Client: The target is archaeal ribonuclease P protein component 4: MKTDPKLHALILERIGRLMGLAEENQRKNPSRAKRYVALAGRMSTRYRVRMPERFKKRICKVCSRYWIPGYNVTVRLNRRNRTVEYRCECGALRRFGYTEKKK

The starting minibinder is: DFDEEFEEAVNEFGDDIADVAREAYEKNKDKIREYLEKNGLSEPEIYLAFFDLITDIAEEYWDQ

Predicted complex (target, then binder):
Amino acid sequence: MKTDPKLHALILERIGRLMGLAEENQRKNPSRAKRYVALAGRMSTRYRVRMPERFKKRICKVCSRYWIPGYNVTVRLNRRNRTVEYRCECGALRRFGYTEKKK
Amino acid sequence: DFDEEFEEAVNEFGDDIADVAREAYEKNKDKIREYLEKNGLSEPEIYLAFFDLITDIAEEYWDQ
């Protein structure tokens, strides 16, 4: 499916709304936040809209938790490998590359 | 087809939400069809409209 720019923007907006709902609910209603994260992921997959980088760093791909650094995920910088490591409460580990000029 | 796009959207949710959403859809089907046809939405846009509706229903259901 080719992405019409109008459709692409609508899908991204809906994903953003779902991620916002997940953030609002993660502390008080973790199972509900998990459902919003999963729905955002399914929306991304269905329309082949790339998940924005800012949301990729908020999603556990294993358990679908919305990541709140210091609360349910540990974030560590590995300067040797130029990666940021996210370790979820569930045990999952994600690594993202970075450049030191990017802030 | 609206019914088909609705079913695809509702299948993303759990059975308890799906049951509530299907009841609401059947109760309001004619109004929903009229609104969607008036706006000339593409199939992906129809799916997104249903997805939004079902998400609103889920929020209300979970808040109770």

Consultant: All structures and changes in binding discussed here are computed predictions, with no measurement behind them.

Client: What does Trp62→Tyr do in the binder's third helix?

Consultant: The starting design has no reliable placement on the target, so Trp62 has no known partners. The mutant ranks lower. Its placement is also uncertain, leaving the cost of the smaller ring unexplained.

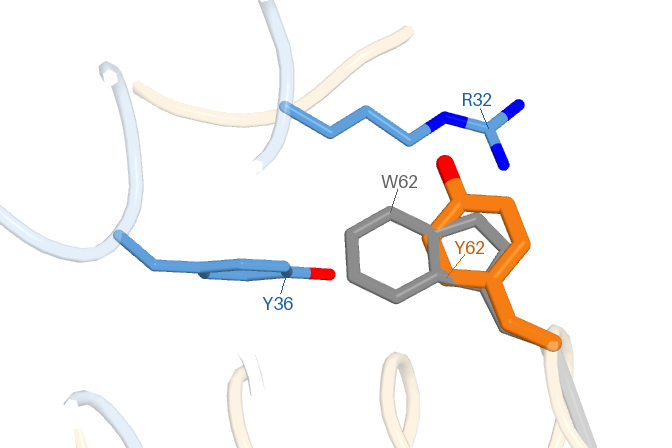
Trp62→Tyr near target Arg32 and Tyr36, with the old binder overlaid on the new pose, the old side chain gray, the new one orange and target residues blue. Here and below, any dashes link polar atoms that lie close in one sampled model; some don't hold up in repeat predictions, and the text doesn't count them.

Client: And binder Tyr47→Val, in the same helix?

Consultant: This tyrosine's contacts are likewise unknown. Valine ranks worse, and without a dependable model of the complex I cannot say why.

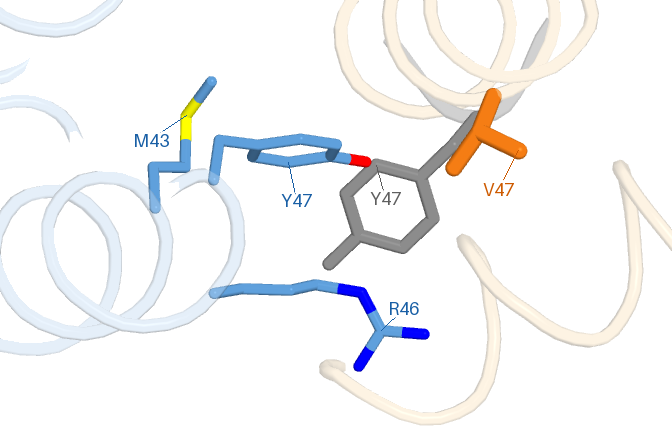
Binder Tyr47→Val with target Met43, Arg46 and Tyr47.

Client: What about Phe51→Tyr + Thr55→Trp?

Consultant: Neither third-helix residue has established partners. The pair is predicted to be damaging. The larger side chains leave the placement unresolved, and their effects cannot be separated.

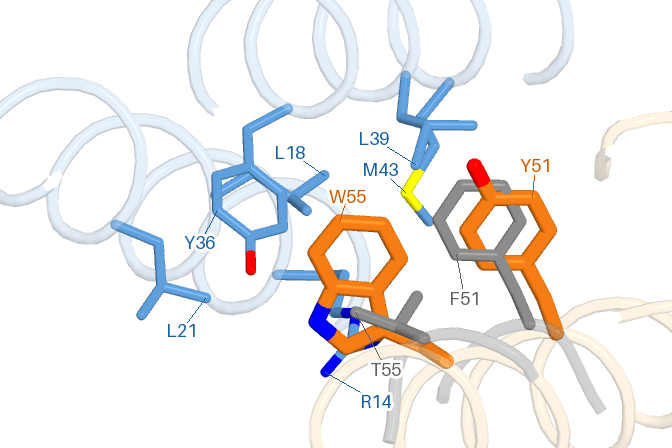
Phe51→Tyr + Thr55→Trp with target Leu18, Leu21, Tyr36, Leu39 and Met43.

Client: And Thr55→Leu alone?

Consultant: It replaces the same small, polar residue of unknown contacts. This mutant ranks higher and becomes the incumbent, the best design so far. A credible pose appears, with Leu55 grazing target Leu18, Leu21, Tyr36 and Leu39. Leucine probably suits that oily patch better than threonine does, and it also favors a helix.

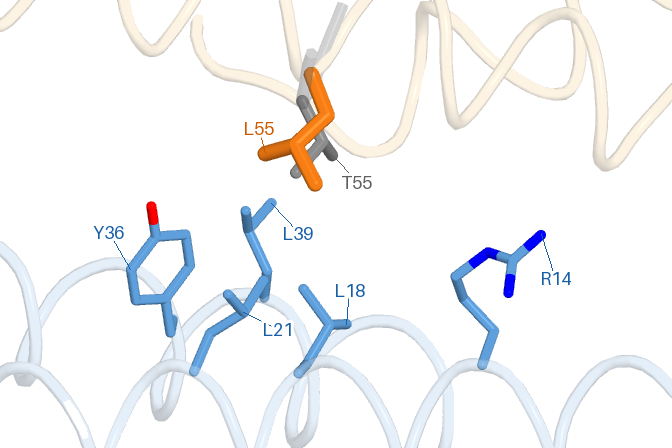
Thr55→Leu with target Leu18, Leu21, Tyr36 and Leu39.

Client: How does Glu12→Asp fare in the first helix?

Consultant: Glu12 only brushes target Leu39 and Arg42. Predicted affinity rises sharply, and the substitution is kept. Asp12 rests against Arg42 and forms a salt bridge with target Arg46. Binder Glu8 also gains a hydrogen bond to Arg46 involving the backbone, and binder Asp16 a salt bridge with target Arg35. The shorter acid may let the helix settle closer to these arginines.

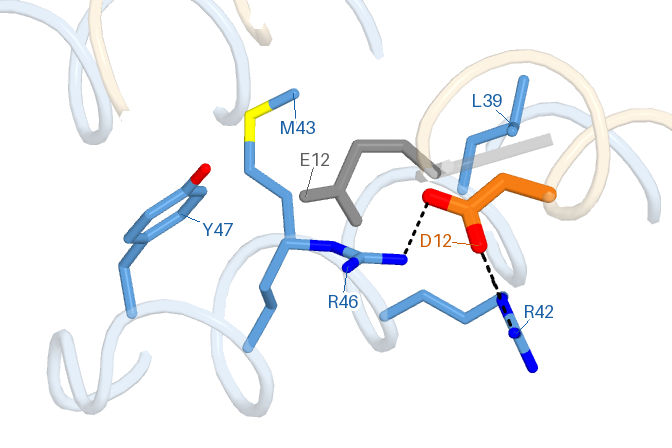
Glu12→Asp with target Leu39, Arg42 and Arg46.

Client: What happens with Asp12→Ala + Phe51→Gln + Leu55→Phe + Asp63→Asn?

Consultant: Besides Asp12's arginine contacts, Phe51 lies against target Leu18, Leu39 and Met43, Leu55 skims Leu18 and Tyr36, and Asp63 forms a salt bridge with target Arg32. The mutant ranks far lower and loses its defined pose. Removing acids while reshaping the hydrophobic contacts could explain that, but no single substitution can be blamed.

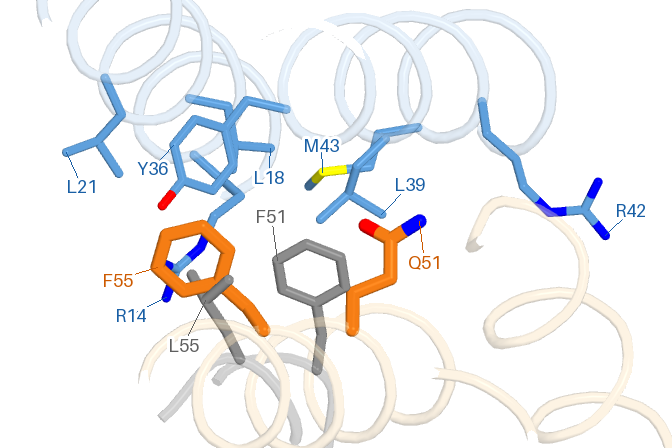
Phe51→Gln and Leu55→Phe with target Leu18, Tyr36, Leu39 and Met43.

Client: And binder Tyr47→Gly + Phe51→His + Leu53→Met + Glu59→Gln?

Consultant: Binder Tyr47 leans on target Arg46 and Tyr47, Phe51 covers the hydrophobic patch, Leu53 has no consistent partner, and Glu59 hydrogen-bonds to target Tyr36. The set is predicted to be advantageous, and all four are carried forward. Gly47 just reaches target Tyr47, His51 contacts Met43, Met53 has no regular partner, and Gln59 retains the hydrogen bond. Less bulk might ease the fit, but the contacts neither explain the gain nor show which substitution earns it.

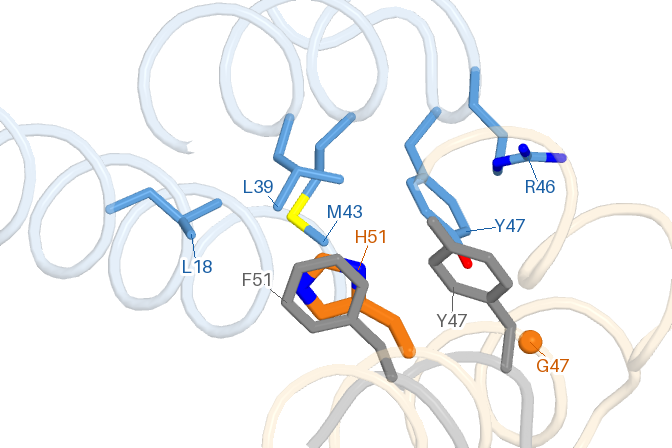
Binder Tyr47→Gly and Phe51→His with target Leu18, Leu39, Met43, Arg46 and Tyr47.

Client: What does Asp63→Glu do near the binder's C-terminus?

Consultant: Asp63 pairs with the charge of target Arg32. Predicted affinity falls steeply. Glu63 makes only glancing contact with Arg32, and binder Gln59 loses its hydrogen bond to target Tyr36, although binder Phe13 gains a backbone hydrogen bond to target Arg35. With charge unchanged, the extra length probably misplaces the carboxylate.

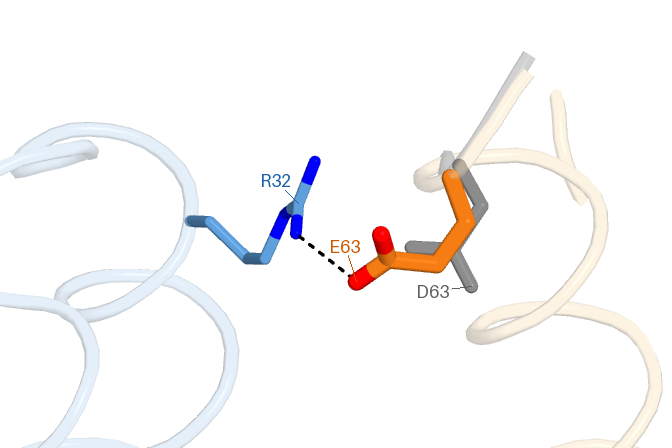
Asp63→Glu with target Arg32.

Client: How about Gln59→Trp?

Consultant: Gln59 hydrogen-bonds to target Tyr36. The mutant ranks much worse and has no trustworthy pose. Both glutamate and glutamine can make that bond, so the site may prefer a flexible polar side chain to a bulky ring.

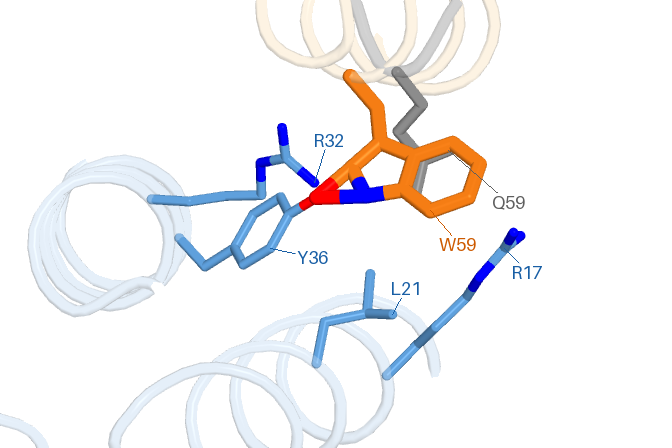
Gln59→Trp with target Arg17, Leu21, Arg32 and Tyr36.

Client: And Glu8→Lys + Gly47→Ala?

Consultant: Glu8 holds target Arg46 through a salt bridge and a backbone hydrogen bond, while Gly47 lightly meets target Tyr47. The pair is predicted to be severely damaging. Lys8 keeps the hydrogen bond but loses the salt bridge, Ala47 still grazes Tyr47, and binder Gln59 now rests on target Tyr36. Repulsion between lysine and arginine is a plausible cause, though alanine may contribute.

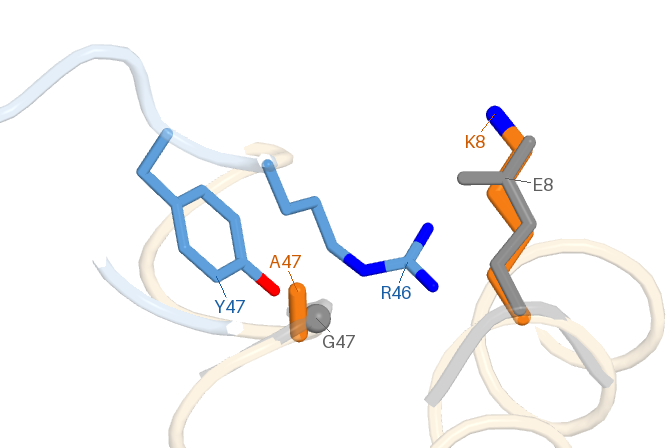
Glu8→Lys + Gly47→Ala with target Arg46 and Tyr47.

Client: What about Glu8→Asn + Phe13→Gln, both in the first helix?

Consultant: Glu8 engages target Arg46 as before, and Phe13 sits against target Leu39. This mutant ranks far below the incumbent, and its placement becomes uncertain. It gives up both a negative charge and a hydrophobic ring, and either could matter.

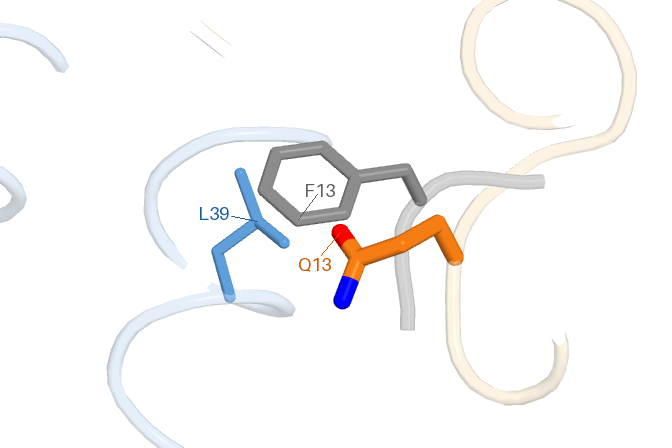
Phe13→Gln with target Leu39, the mutant overlaid on the incumbent's pose.

Client: And Phe13→Val alone?

Consultant: Again the ring lying on target Leu39 is replaced. Predicted affinity falls a long way. Valine still contacts Leu39, so the partners alone do not explain it. Its smaller, branched side chain may cover less surface or support the helix less well.

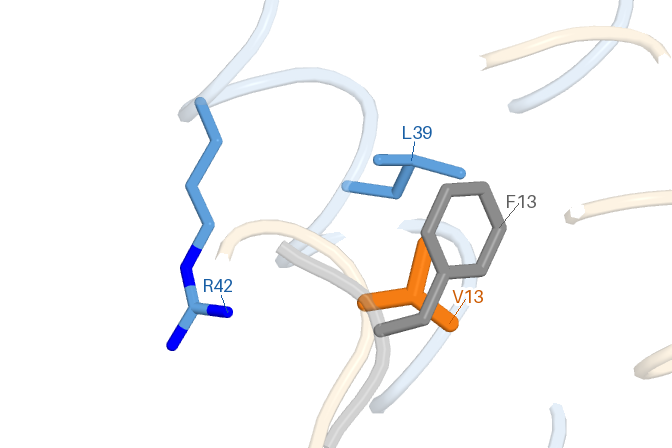
Phe13→Val with target Leu39 and Arg42.

Client: What comes of Ala9→Ile + Ala24→Phe?

Consultant: Ala9, in the first helix, scarcely reaches target Arg46, and Ala24, in the second, has no lasting target contact. The mutant ranks better and takes over as incumbent. Ile9 nestles against Arg46, binder Phe13 gains a backbone hydrogen bond to target Arg35, and Phe24 still lacks a steady partner. Isoleucine may cover the arginine's nonpolar stem, but an indirect benefit from Phe24 cannot be excluded.

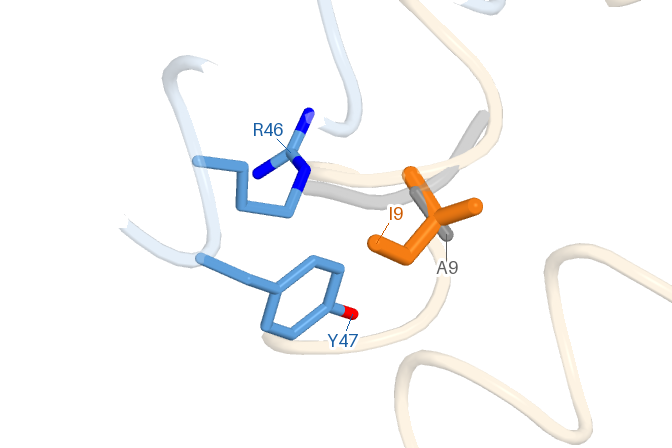
Ala9→Ile with target Arg46 and Tyr47.

Client: And Arg33→Ile in the second helix?

Consultant: Binder Arg33 makes no persistent contact with the target. The substitution is predicted to be tolerated, ranking about level, so the incumbent stays. Isoleucine finds no partner either, as expected away from the interface.

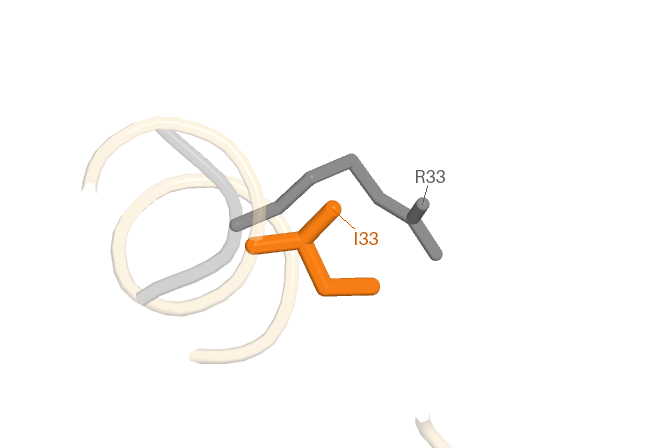
Arg33→Ile, with no target residue near enough to draw.

Client: How does Leu48→Arg fare in the third helix?

Consultant: Leu48 fits against target Ile11 and Met43. The mutant ranks far lower, with no convincing placement. Arginine probably forces a charge into a hydrophobic contact on an already positive face.

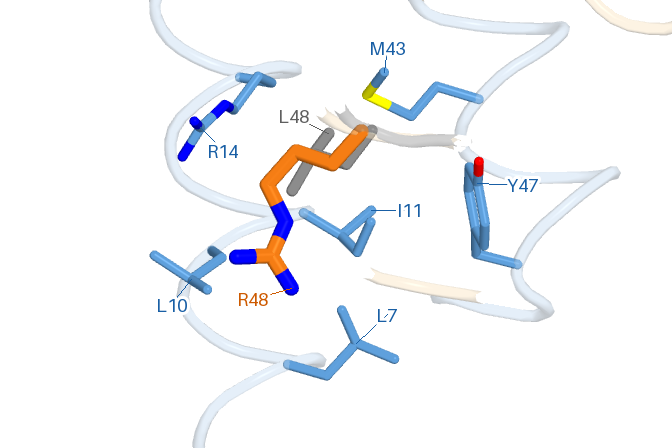
Leu48→Arg with target Ile11, Arg14 and Met43, the mutant overlaid on the incumbent's pose.

Client: What about Glu5→Ile + Asn11→Asp in the first helix?

Consultant: Glu5 brushes target Tyr47, and Asn11 has no regular partner. Predicted affinity falls heavily, and the pose is no longer dependable. Such sparse contacts offer little explanation.

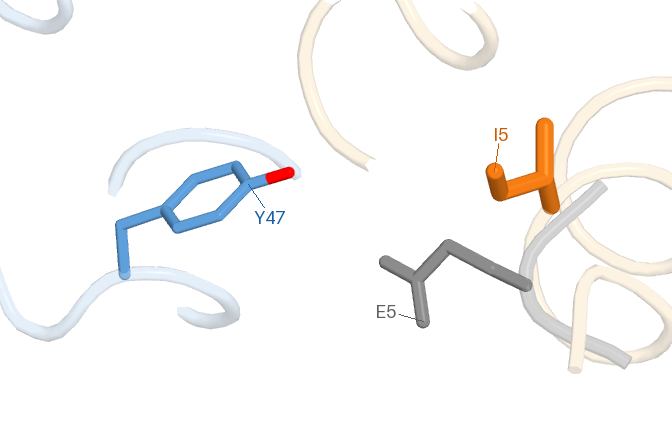
Glu5→Ile with target Tyr47, the mutant overlaid on the incumbent's pose.

Client: And Asn11→Asp by itself?

Consultant: This changes only the asparagine without a steady partner. It too ranks much worse and leaves the placement in doubt. It could therefore account for the previous loss, leaving the effect of Glu5→Ile unknown. The contacts give no reason, though another acid beside binder Glu8 and Asp12 might destabilize the helix.

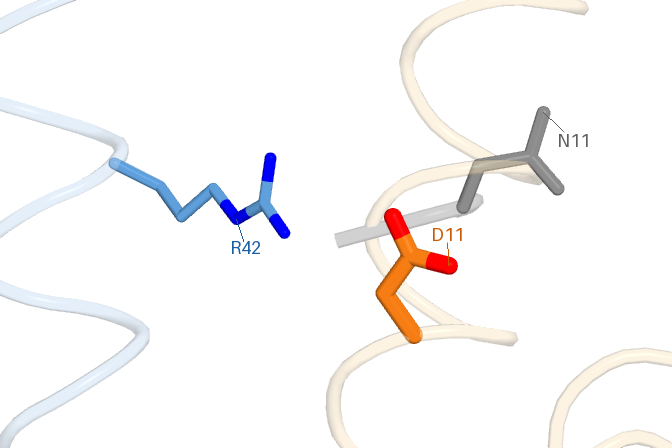
Asn11→Asp with target Arg42, the mutant overlaid on the incumbent's pose.

Client: What does Asp12→Asn do?

Consultant: Asp12 lies against target Arg42 and forms a salt bridge with Arg46. The substitution is predicted to be very damaging. Asn12 still meets Arg42, but the salt bridge goes, the pose shifts, and binder Glu8 loses its backbone hydrogen bond to Arg46. Asparagine has similar size without the charge, and glutamate has the charge with more length, so this position appears to need both shortness and negative charge.

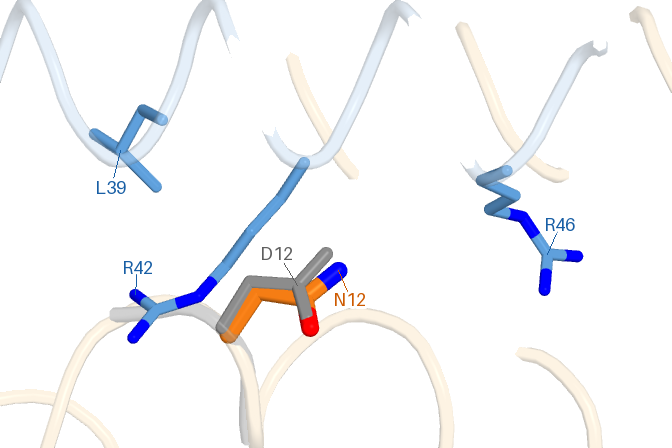
Asp12→Asn with target Leu39, Arg42 and Arg46.

Client: Which design is best overall?

Consultant: The one carrying Ala9→Ile + Glu12→Asp + Ala24→Phe + Tyr47→Gly + Phe51→His + Leu53→Met + Thr55→Leu + Glu59→Gln. It ranks far above the start and has a confidently predicted interface. Its sequence is: DFDEEFEEIVNDFGDDIADVAREFYEKNKDKIREYLEKNGLSEPEIGLAFHDMILDIAQEYWDQ

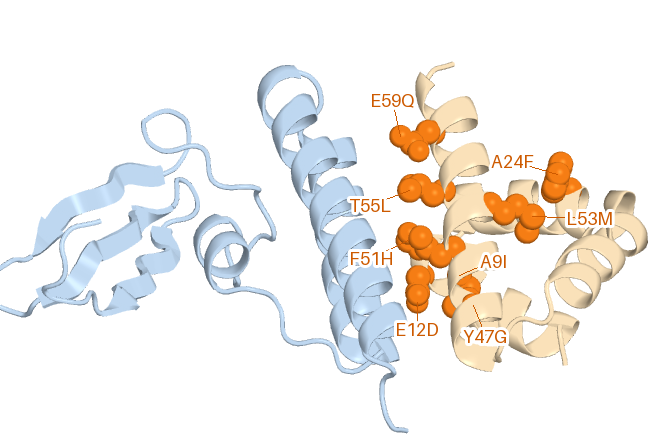
The final complex, with the target pale blue, the binder pale orange and side chains that differ from the start as orange spheres.

Client: What does this target want from a binder?

Consultant: The predictions favor well-placed acids around a hydrophobic center. Binder Asp12, Asp16, Asp52 and Asp63 pair with target Arg46, Arg35, Arg14 and Arg32, respectively. Aspartate is clearly preferred to glutamate at 12 and 63, while 16 and 52 are untested. Binder Glu8 and Ile9 also engage Arg46.

For packing, the predictions favor the binder's aromatic Phe13 on target Leu39, and its leucines at 48, on Ile11 and Met43, and at 55, on Leu18. Binder Pro44 meets target Leu7 and Tyr47, His51 meets Met43, polar Gln59 rests on Tyr36, and the large ring of Trp62 lies across Arg32, Arg35 and Tyr36.

In the binder, they argue against neutralizing Asp12, shrinking Phe13, putting arginine at 48 or tryptophan at 59, and probably against a positive charge at 8. Extra acid is not automatically helpful, as Asn11→Asp shows: negative charge seems to pay where its position and reach match a target arginine.